# Reshaping an antibody against LsrG

The target is the autoinducer 2-degrading protein LsrG from Alphaproteobacteria: MYAVCVTFHIRPDAFDKFLRRMHQQADDSLSKEEGCHRFDVCHDGGLSSAIFLYELYEDRRAFELHSESEHFLAFDAEVSGWTLKKEVSTFENVRPGGP

The starting antibody Fv, with each chain numbered sequentially: VH: EVQLVESGGGLVQPGGSLRLSCAASGFKLSYFYMNWVRQAPGKGLEWVGEIKLPGEDGTTHYAESVKGRFTISRDDSKNSLYLQMNSLKTEDTAVYYCARERDKGAYPGSPFNGLNPWGQGTTVTVSS VL: DIVMTQTPLSLSVTPGQPASISCKSSQSLDQNSVFTGFNWVLQKPGQSPQRLIYEVSNRSSGVPDRFSGSGSGTDFTLKISRVEAEDVGVYYCMQNVGRITFGQGTKLEIK

Co-folded model of the target and the binder:
């Protein structure tokens, strides 16, 4: 398992549309990528204008395929003008906590 | 299959103008930052400028040596990048390359990071 | 702009021997914990530049494992464990943390 944690810091005036687009990206990853096992979208309702992602992949290669996918490239290009900062952490050692 | 091909180079007099093209295949140009880099005869590589994503209003940045004279644009319907060069100087004589760049917020270790691919180059000679 | 300084500027190596190229940046390239914008570019004789190593140590597809990159902060190194004839060319370090800048280049020759 390979975990990817992302925090987006978003222009406050773009938070709602970013969140809608982010939900679509999460659905696309889960439906179109066999190696994407979990894609959680976490936020505080826009108070901090930030979104946290927990992404779980089969392995590092599965995450590389995600980063190369058409649906992700389209998402990334669309939200780039709304994004102030993106922070990413990756973990090669994961003990999944549920079914 | 990912490829960039420059064209439009040639001989031009000082003060003249020239428009370079860079045709992309195997990827969508609108998903990436694009850069122009030049190399004067016998010299190293010099960055010329960049164009950001359409979602970032196609913002451009230029090296000080070319600012106000060169303009980068793109036509996503033709999957092509352009460099309009005006008020050319003999110092602008170089091979001009286009190169694809992922924005700096890309994931660590992504194979899109850095400048890749590069085109084959097109030669501009500014001489009287 | 971030100044990139390469040493040596020229390197003549017997085939099968190691080679090492140093690059120093005028400011730290590790300011973003997600991204270290340091790269090596190779230009073989008569060819366009090509990405050799990206993000300090990742080899581009098709680059042999005799090439390795390392470093952090302001100090970066490219090593070739056993130089071969096809390795001749000019090696540039490059940063894309800010406006892209290149080192002066290191010409590698076989003696």
């Amino acid at each position: 398992m390979y975990a990817v944690c992302v925090t987006f810091h978003i222009r406050p005036d773009a938070f709602d549309k970013f969140l809608r687009r982010m939900h679509q990206q999460a659905d696309d990853s889960l439906s179109k990528e066999e190696g994407c096992h979990r894609f959680d979208v976490c936020h505080d309702g826009g108070l901090s204008s930030a979104i946290f992602l927990y992404e779980l992949y089969e392995d590092r290669r599965a995450f590389e395929l995600h980063s190369e996918s058409e649906h992700f490239l389209a998402f990334d290009a669309e939200v780039s003008g709304w994004t102030l900062k993106k922070e990413v952490s990756t973990f090669e050692n994961v003990r999944p906590g549920g079914p | 299959e990912v490829q960039l091909v420059e064209s439009g180079g040639g001989l031009v007099q000082p003060g003249g103008s020239l428009r370079l093209s860079c045709a992309a295949s195997g990827f969508k140009l609108s998903y990436f930052y694009m850069n122009w880099v030049r190399q004067a005869p016998g010299k190293g590589l010099e960055w010329v400028g960049e164009i950001k994503l359409p979602g970032e209003d196609g913002t451009t940045h230029y090296a000080e040596s070319v600012k106000g004279r060169f303009t980068i644009s793109r036509d996503d319907s033709k999957n092509s990048l352009y460099l309009q060069m005006n008020s050319l100087k003999t110092e602008d004589t170089a091979v001009y390359y286009c190169a694809r760049e992922r924005d700096k917020g890309a994931y660590p270790g992504s194979p899109f990071n850095g400048l890749n691919p590069w085109g084959q180059g097109t030669t501009v000679t500014v001489s009287s | 702009d971030i100044v990139m300084t390469q040493t040596p500027l020229s390197l003549s190596v017997t085939p099968g021997q190691p080679a090492s190229i140093s690059c120093k940046s005028s400011q730290s390239l590790d300011q973003n914990s997600v991204f270290t914008g340091f790269n090596w570019v190779l230009q073989k004789p008569g060819q366009s530049p090509q990405r050799l190593i990206y993000e300090v140590s990742n080899r581009s597809s098709g680059v042999p494992d005799r090439f390795s990159g390392s470093g952090s902060g302001t100090d970066f190194t490219l090593k070739i464990s056993r130089v071969e004839a096809e390795d001749v060319g000019v090696y540039y370090c490059m940063q894309n943390v800010g406006r892209i800048t290149f080192g002066q280049g290191t010409k590698l020759e076989i003696k």

Every structure and every effect on binding described here comes from computation, not experiment.

## The heavy CDR-H2 and CDR-H3 loops

The first candidate is heavy G55A/A106R. In the starting design, G55 in CDR-H2 only grazes target G81, and A106 in CDR-H3 just reaches target K86. The variant is predicted to perform on par with the start, which remains the incumbent, our best design so far. A55 brushes target A77, E78, S80 and G81, while R106 skims target S80, T83, K86 and V88. Having more neighbors probably adds little when none is held firmly.

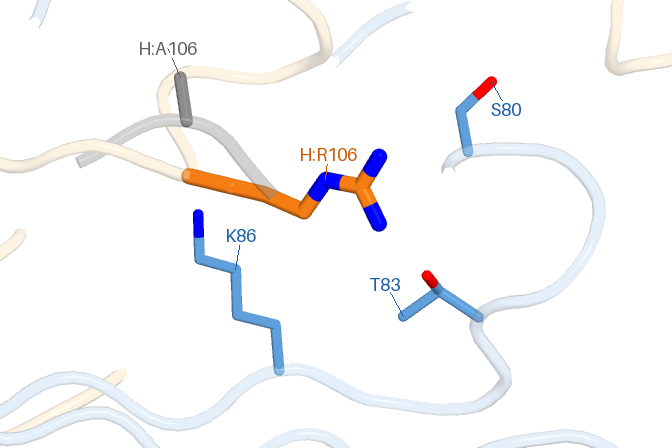
Heavy A106R, with the old side chain in gray, the new one in orange, and target S80, T83 and K86 in blue. Here and below, any dashes link polar atoms that lie close in one sampled model; a bond that most other predictions lack is treated as absent in the text.

Heavy R102N/P111R changes CDR-H3, where R102 forms a salt bridge with target D76 and P111 rests against target E68. The pair makes for a far worse predicted binder and is dropped. The complex cannot be modelled reliably, so there are no new contacts to interpret. Losing either the arginine or the proline's backbone rigidity could contribute.

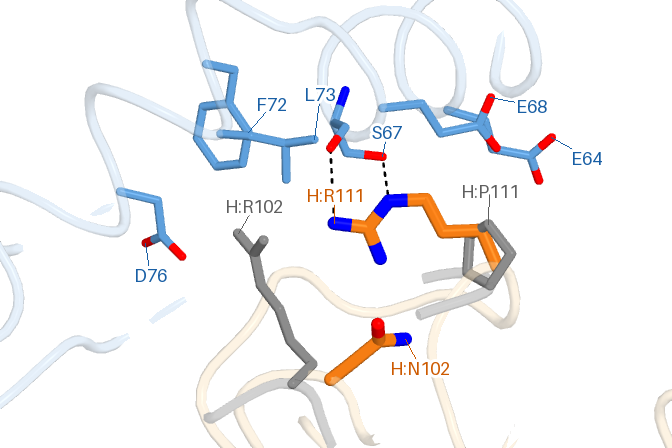
Heavy R102N/P111R with target E64, S67, E68, F72, L73 and D76.

Next comes heavy G55S/D103H. G55 makes only glancing contact with target G81, and D103 holds its negative charge close to that of target D76. If tested, this candidate should come out ahead of the incumbent, and both mutations are carried forward. S55 hydrogen bonds to the backbone of target A77 and G81 and leans on E78. H103 sits against target D76 and hydrogen bonds to it, while light V34 loses contact with target V88. Relieved repulsion and new hydrogen bonds are both plausible causes.

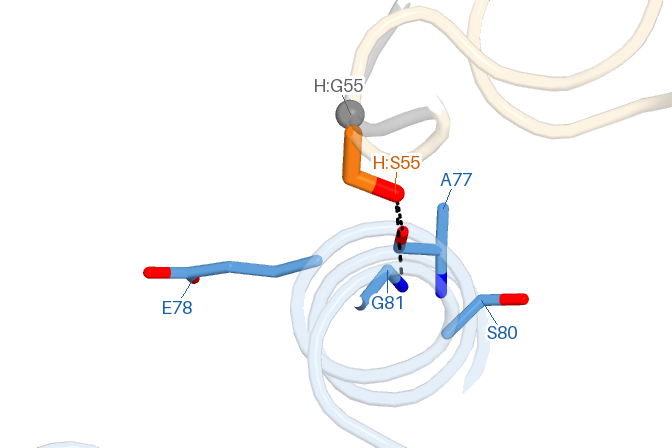
Heavy G55S beside target A77, E78, S80 and G81.

Heavy H103K/F112W replaces the histidine bonded to target D76 and a CDR-H3 phenylalanine lying against target E68 and L73. In our computational screen, the pair is predicted to weaken binding, so the incumbent stays. W112 keeps the same partners, but K103 finds no stable contact despite carrying the opposite charge to target D76. The histidine's fit may matter more than charge, although the bulkier tryptophan could share the blame.

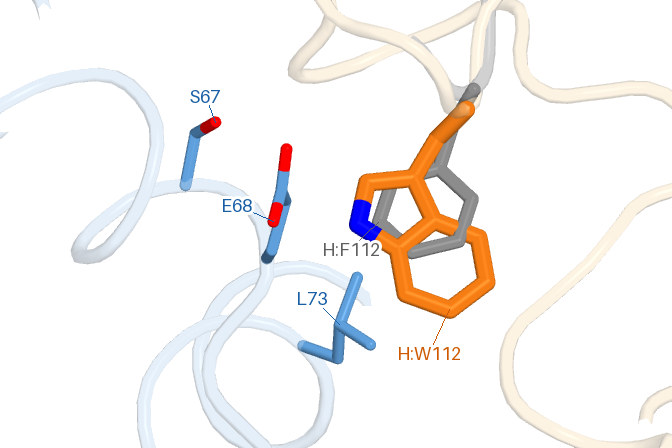
Heavy F112W with target S67, E68 and L73.

Heavy N113W enlarges a CDR-H3 residue that has no lasting contact with LsrG. The variant is expected to perform about as well as the incumbent and is not kept. The tryptophan does not engage the target either, but other contacts shift. Heavy H103 settles against target F72 and L73, and heavy S55 trades packing on target E78 for a hydrogen bond to S80. Meanwhile, heavy E56 loses its hydrogen bond to target S80, and heavy R102 its salt bridge. These changes may cancel out.

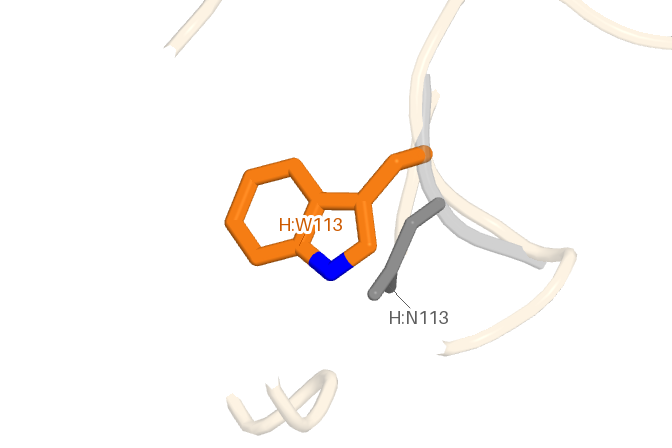
Heavy N113W, with no target residue near enough to draw.

## CDR-H3 along the target's strand and helices

Heavy G105F comes paired with light G98P. Heavy G105 makes a backbone hydrogen bond to target K86, while light G98, in CDR-L3, has no steady partner on LsrG. Together they make for a better predicted binder, which becomes the incumbent. F105 keeps the backbone bond and lies across target S80, T83, L84, K85 and K86, where a helix gives way to a strand. Light P98 still makes no stable contact. The surface buried by the new ring is the visible explanation, but the proline might also help by stiffening its loop.

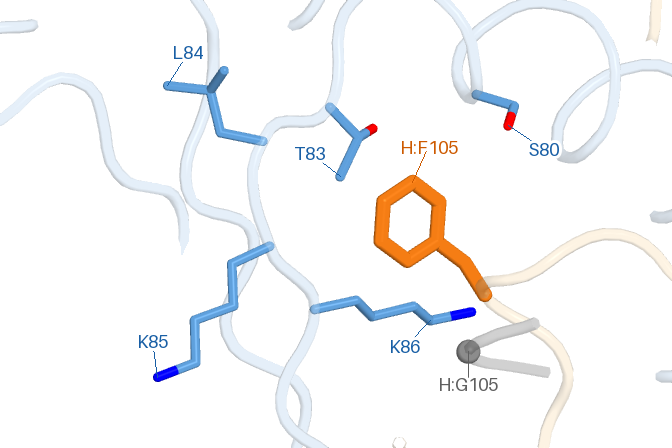
Heavy G105F with target S80, T83, L84, K85 and K86.

Heavy F112Y adds a hydroxyl to the ring that rests on target E68 and L73. In a test, it should come out level with the incumbent, so the phenylalanine stays. Tyrosine touches the same residues and gains no hydrogen bond to the target, which suggests that the ring does the work here.

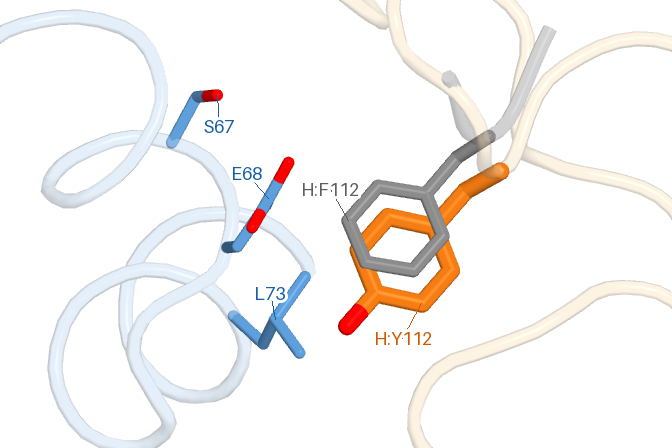
Heavy F112Y beside target S67, E68 and L73.

## The fringes of CDR-H1 and CDR-H2

Heavy F32Y/N113W combines a CDR-H1 mutation with the tryptophan seen earlier. Neither original residue touches LsrG consistently in the incumbent. The screen predicts weaker binding, and the pair is set aside. Y32 just reaches target L73, and W113 remains unengaged. Elsewhere, heavy S55 loses its bond to target G81, heavy F105 leaves target S80, and heavy Y107 leaves target F72. N113W alone is neutral on an earlier incumbent, so F32Y or the combination may be unsettling the neighboring loops.

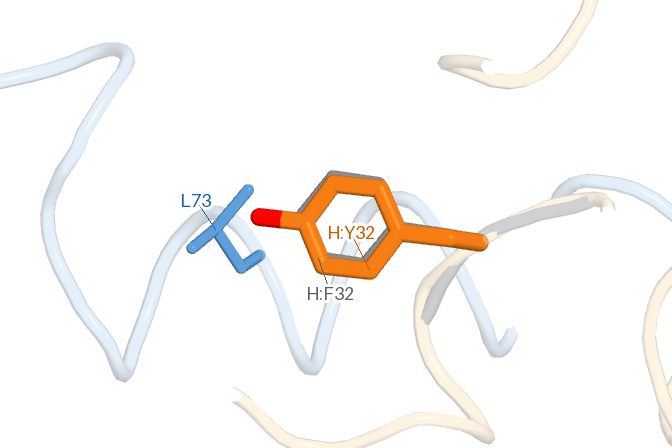
Heavy F32Y with target L73.

Heavy S30Y puts a large ring in CDR-H1, where the serine only brushes target A77. The variant is modelled to perform worse than the incumbent and is discarded. Y30 does pack against target A77, and heavy K28 and E56 gain packing on target E70 and S80, respectively. However, heavy S55 again loses its bond to target G81, and heavy F105 its contact with target S80. The added contacts seem to displace more useful ones.

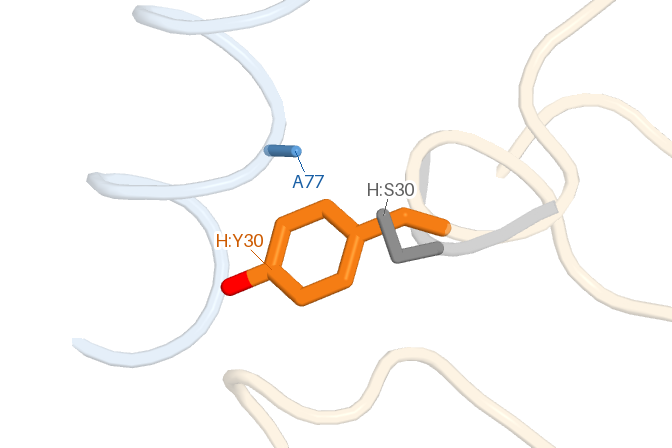
Heavy S30Y next to target A77.

Heavy K52L swaps a charged CDR-H2 residue with no stable target contact for a hydrophobic one. It makes for a better predicted binder and joins the incumbent. The leucine does not engage LsrG either, so the contacts leave this gain unexplained. An indirect effect on loop shape or local charge is possible.

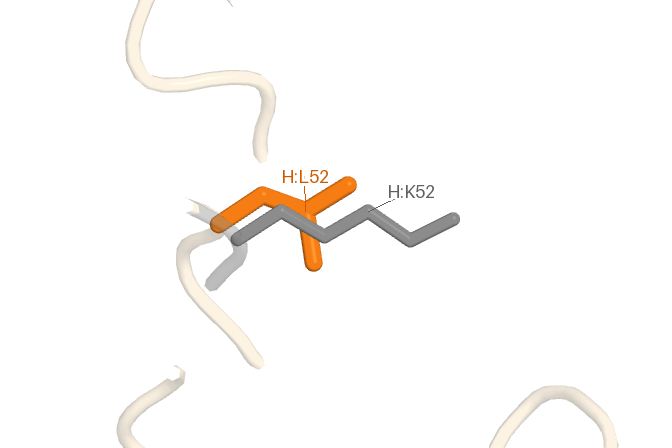
Heavy K52L, with no target residue close enough to show.

## The contacts of CDR-H2 and CDR-H3

Heavy S55G/F105G restores the original glycines. S55 bonds to the backbone of target A77 and G81 and touches E78, while F105 covers target S80 and T83 through K86. If tested, the candidate should fall behind the incumbent, so both side chains stay. G55 merely grazes target S80 and G81, and G105 makes only backbone hydrogen bonds, to target D76 and K86. Heavy H103 and K104 pick up contacts, but heavy L53 leaves target A77, and heavy E56 and H103 lose their bonds to target S80. At least one of the removed side chains appears to matter.

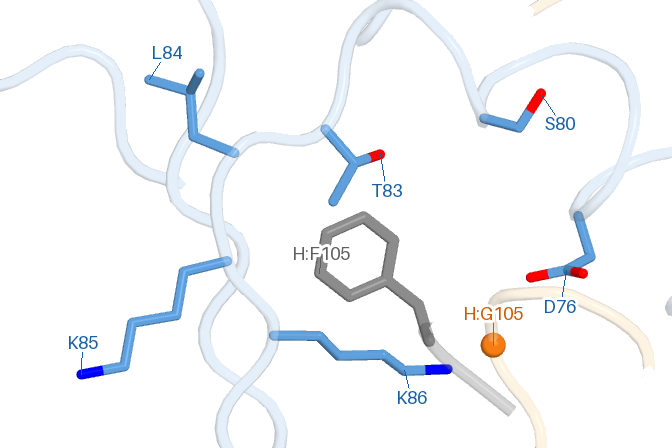
Heavy F105G with target D76, S80, T83, L84, K85 and K86.

Heavy Y107H alters the CDR-H3 ring nestled among target F63, F72, K86 and V88. Our screen predicts that it weakens binding, and the tyrosine is retained. Histidine still meets target F63 and F72 but no longer packs against K86 and V88 on the strand. A smaller, more polar ring probably cannot span this largely hydrophobic patch.

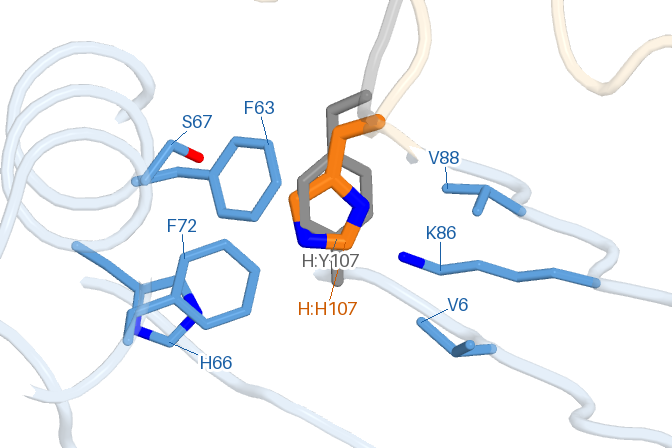
Heavy Y107H among target V6, F63, H66, S67, F72, K86 and V88.

## The target's helical face from E70 to G81

In heavy Y31R/S55N, the outgoing CDR-H1 tyrosine hydrogen bonds to target E70 and lies along E70, L73, A74 and A77. The serine holds the backbone of target A77 and G81 and touches E78. This variant is predicted to perform far worse than the incumbent and is dropped. R31 forms a salt bridge with target E70 but packs only on L73 and A74. N55 bonds to target S80 and the backbone of A77 and E78, giving up G81, and heavy H103 loses its bond to target S80. The new polar contacts apparently cannot replace the flat ring, the compact serine, or both.

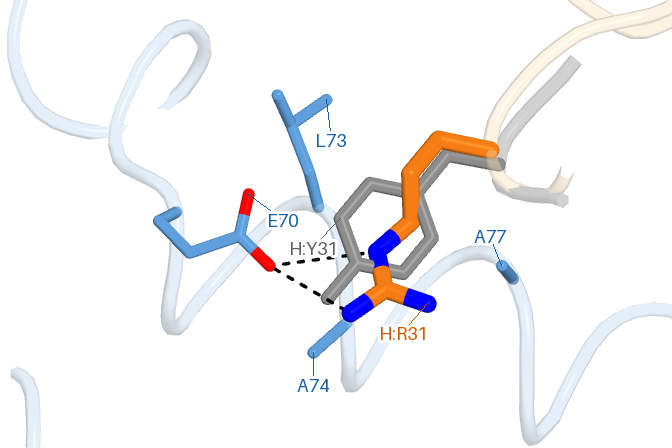
Heavy Y31R with target E70, L73, A74 and A77.

Heavy L53Y enlarges a CDR-H2 leucine that sits on target A77. It makes for an essentially unchanged binder in the prediction, so leucine stays. Y53 keeps that contact, adds target S80 and hydrogen bonds to target D76, while heavy H103 and K104 also gain contacts. In exchange, heavy Y31 leaves target A77, and heavy S55 and E56 lose their respective bonds to target G81 and S80. It looks like an even trade.

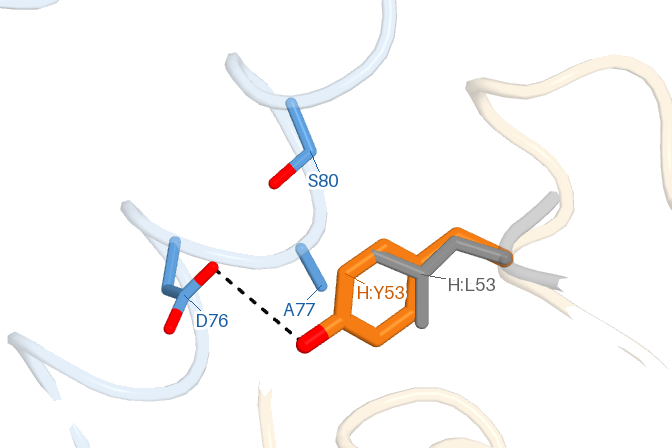
Heavy L53Y beside target D76, A77 and S80.

Heavy Y31F removes the hydroxyl that bonds to target E70, sparing the ring that lies along the helix. Put to a test, it should come out level with the incumbent, which keeps its tyrosine. F31 lets go of target E70 but still covers L73, A74 and A77. Hydrophobic packing therefore seems to be this position's main contribution.

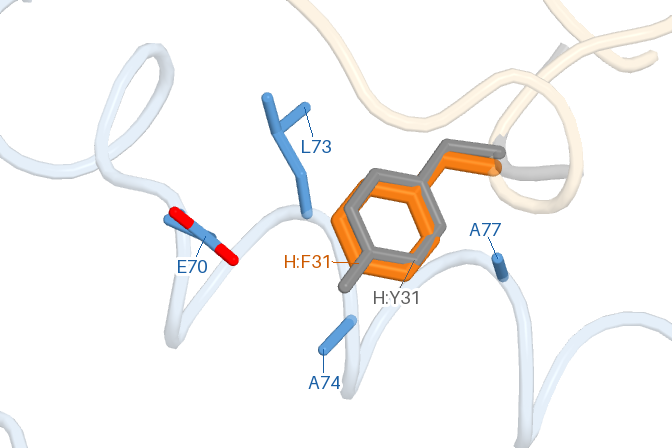
Heavy Y31F with target E70, L73, A74 and A77.

Heavy E56M replaces a CDR-H2 glutamate that both touches and hydrogen bonds to target S80. The screen predicts much weaker binding, and the incumbent stands. Methionine keeps the packing but loses the bond, while heavy Y107 gains contact with target V6. Other candidates lose the same bond without a net penalty, so it is unlikely to explain the whole drop. The glutamate's charge or its influence on the loop may also count.

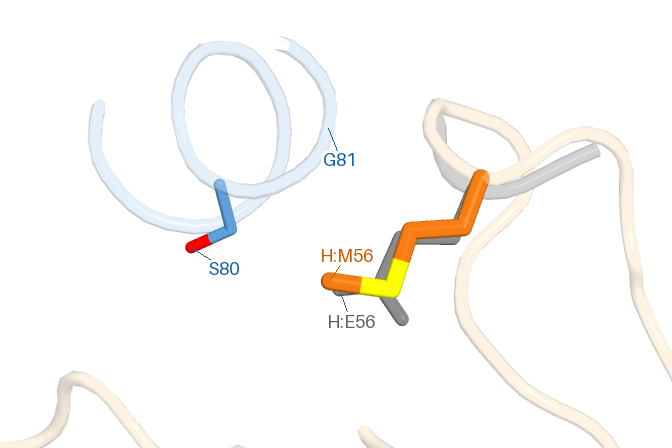
Heavy E56M next to target S80 and G81.

## The interface as a whole

The best design carries heavy K52L/G55S/D103H/G105F and light G98P. It is predicted to bind far better than the start, with a confidently modelled interface.

Its sequence is: VH: EVQLVESGGGLVQPGGSLRLSCAASGFKLSYFYMNWVRQAPGKGLEWVGEILLPSEDGTTHYAESVKGRFTISRDDSKNSLYLQMNSLKTEDTAVYYCARERHKFAYPGSPFNGLNPWGQGTTVTVSS VL: DIVMTQTPLSLSVTPGQPASISCKSSQSLDQNSVFTGFNWVLQKPGQSPQRLIYEVSNRSSGVPDRFSGSGSGTDFTLKISRVEAEDVGVYYCMQNVPRITFGQGTKLEIK

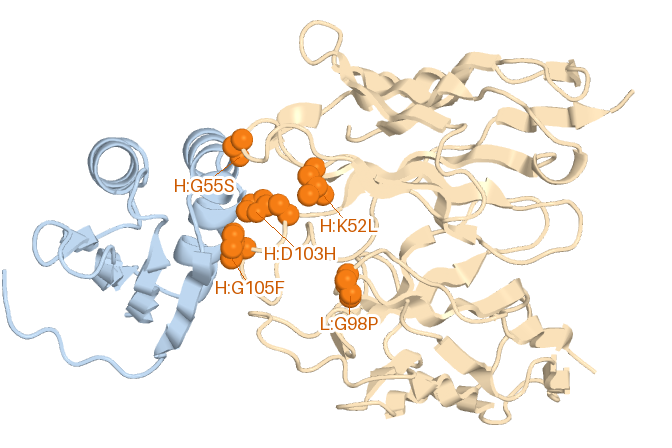
The final complex, with LsrG in pale blue, the antibody in pale orange, and side chains that differ from the start as orange spheres.

The predictions favor an interface carried by the heavy chain, with aromatic rings spread across LsrG. Heavy position 31 takes tyrosine or phenylalanine against target L73, A74 and A77. Heavy 112 accepts either ring against target E68 and L73, alongside heavy P111. Heavy Y107 reaches from target F63 and F72 to the strand, and heavy F105, introduced together with light P98, covers target S80 and T83 through K86.

Among these rings, the favored polar residues are a small serine at heavy 55 for the target's helix backbone, glutamate at heavy 56 beside target S80, and histidine at heavy 103 bonding to target D76 and S80. Heavy K28 keeps its salt bridge with target E70. Leucine is preferred to lysine at heavy 52, even without direct contact.

The predictions argue against shrinking heavy Y107 to histidine, putting methionine at heavy 56, or crowding heavy 30 with a ring. Paired mutations also suggest avoiding an acid next to target D76, returning heavy 55 and 105 to glycine, or replacing heavy R102 and P111 together. On this surface, an extra contact seems to offer little when it costs those already in place.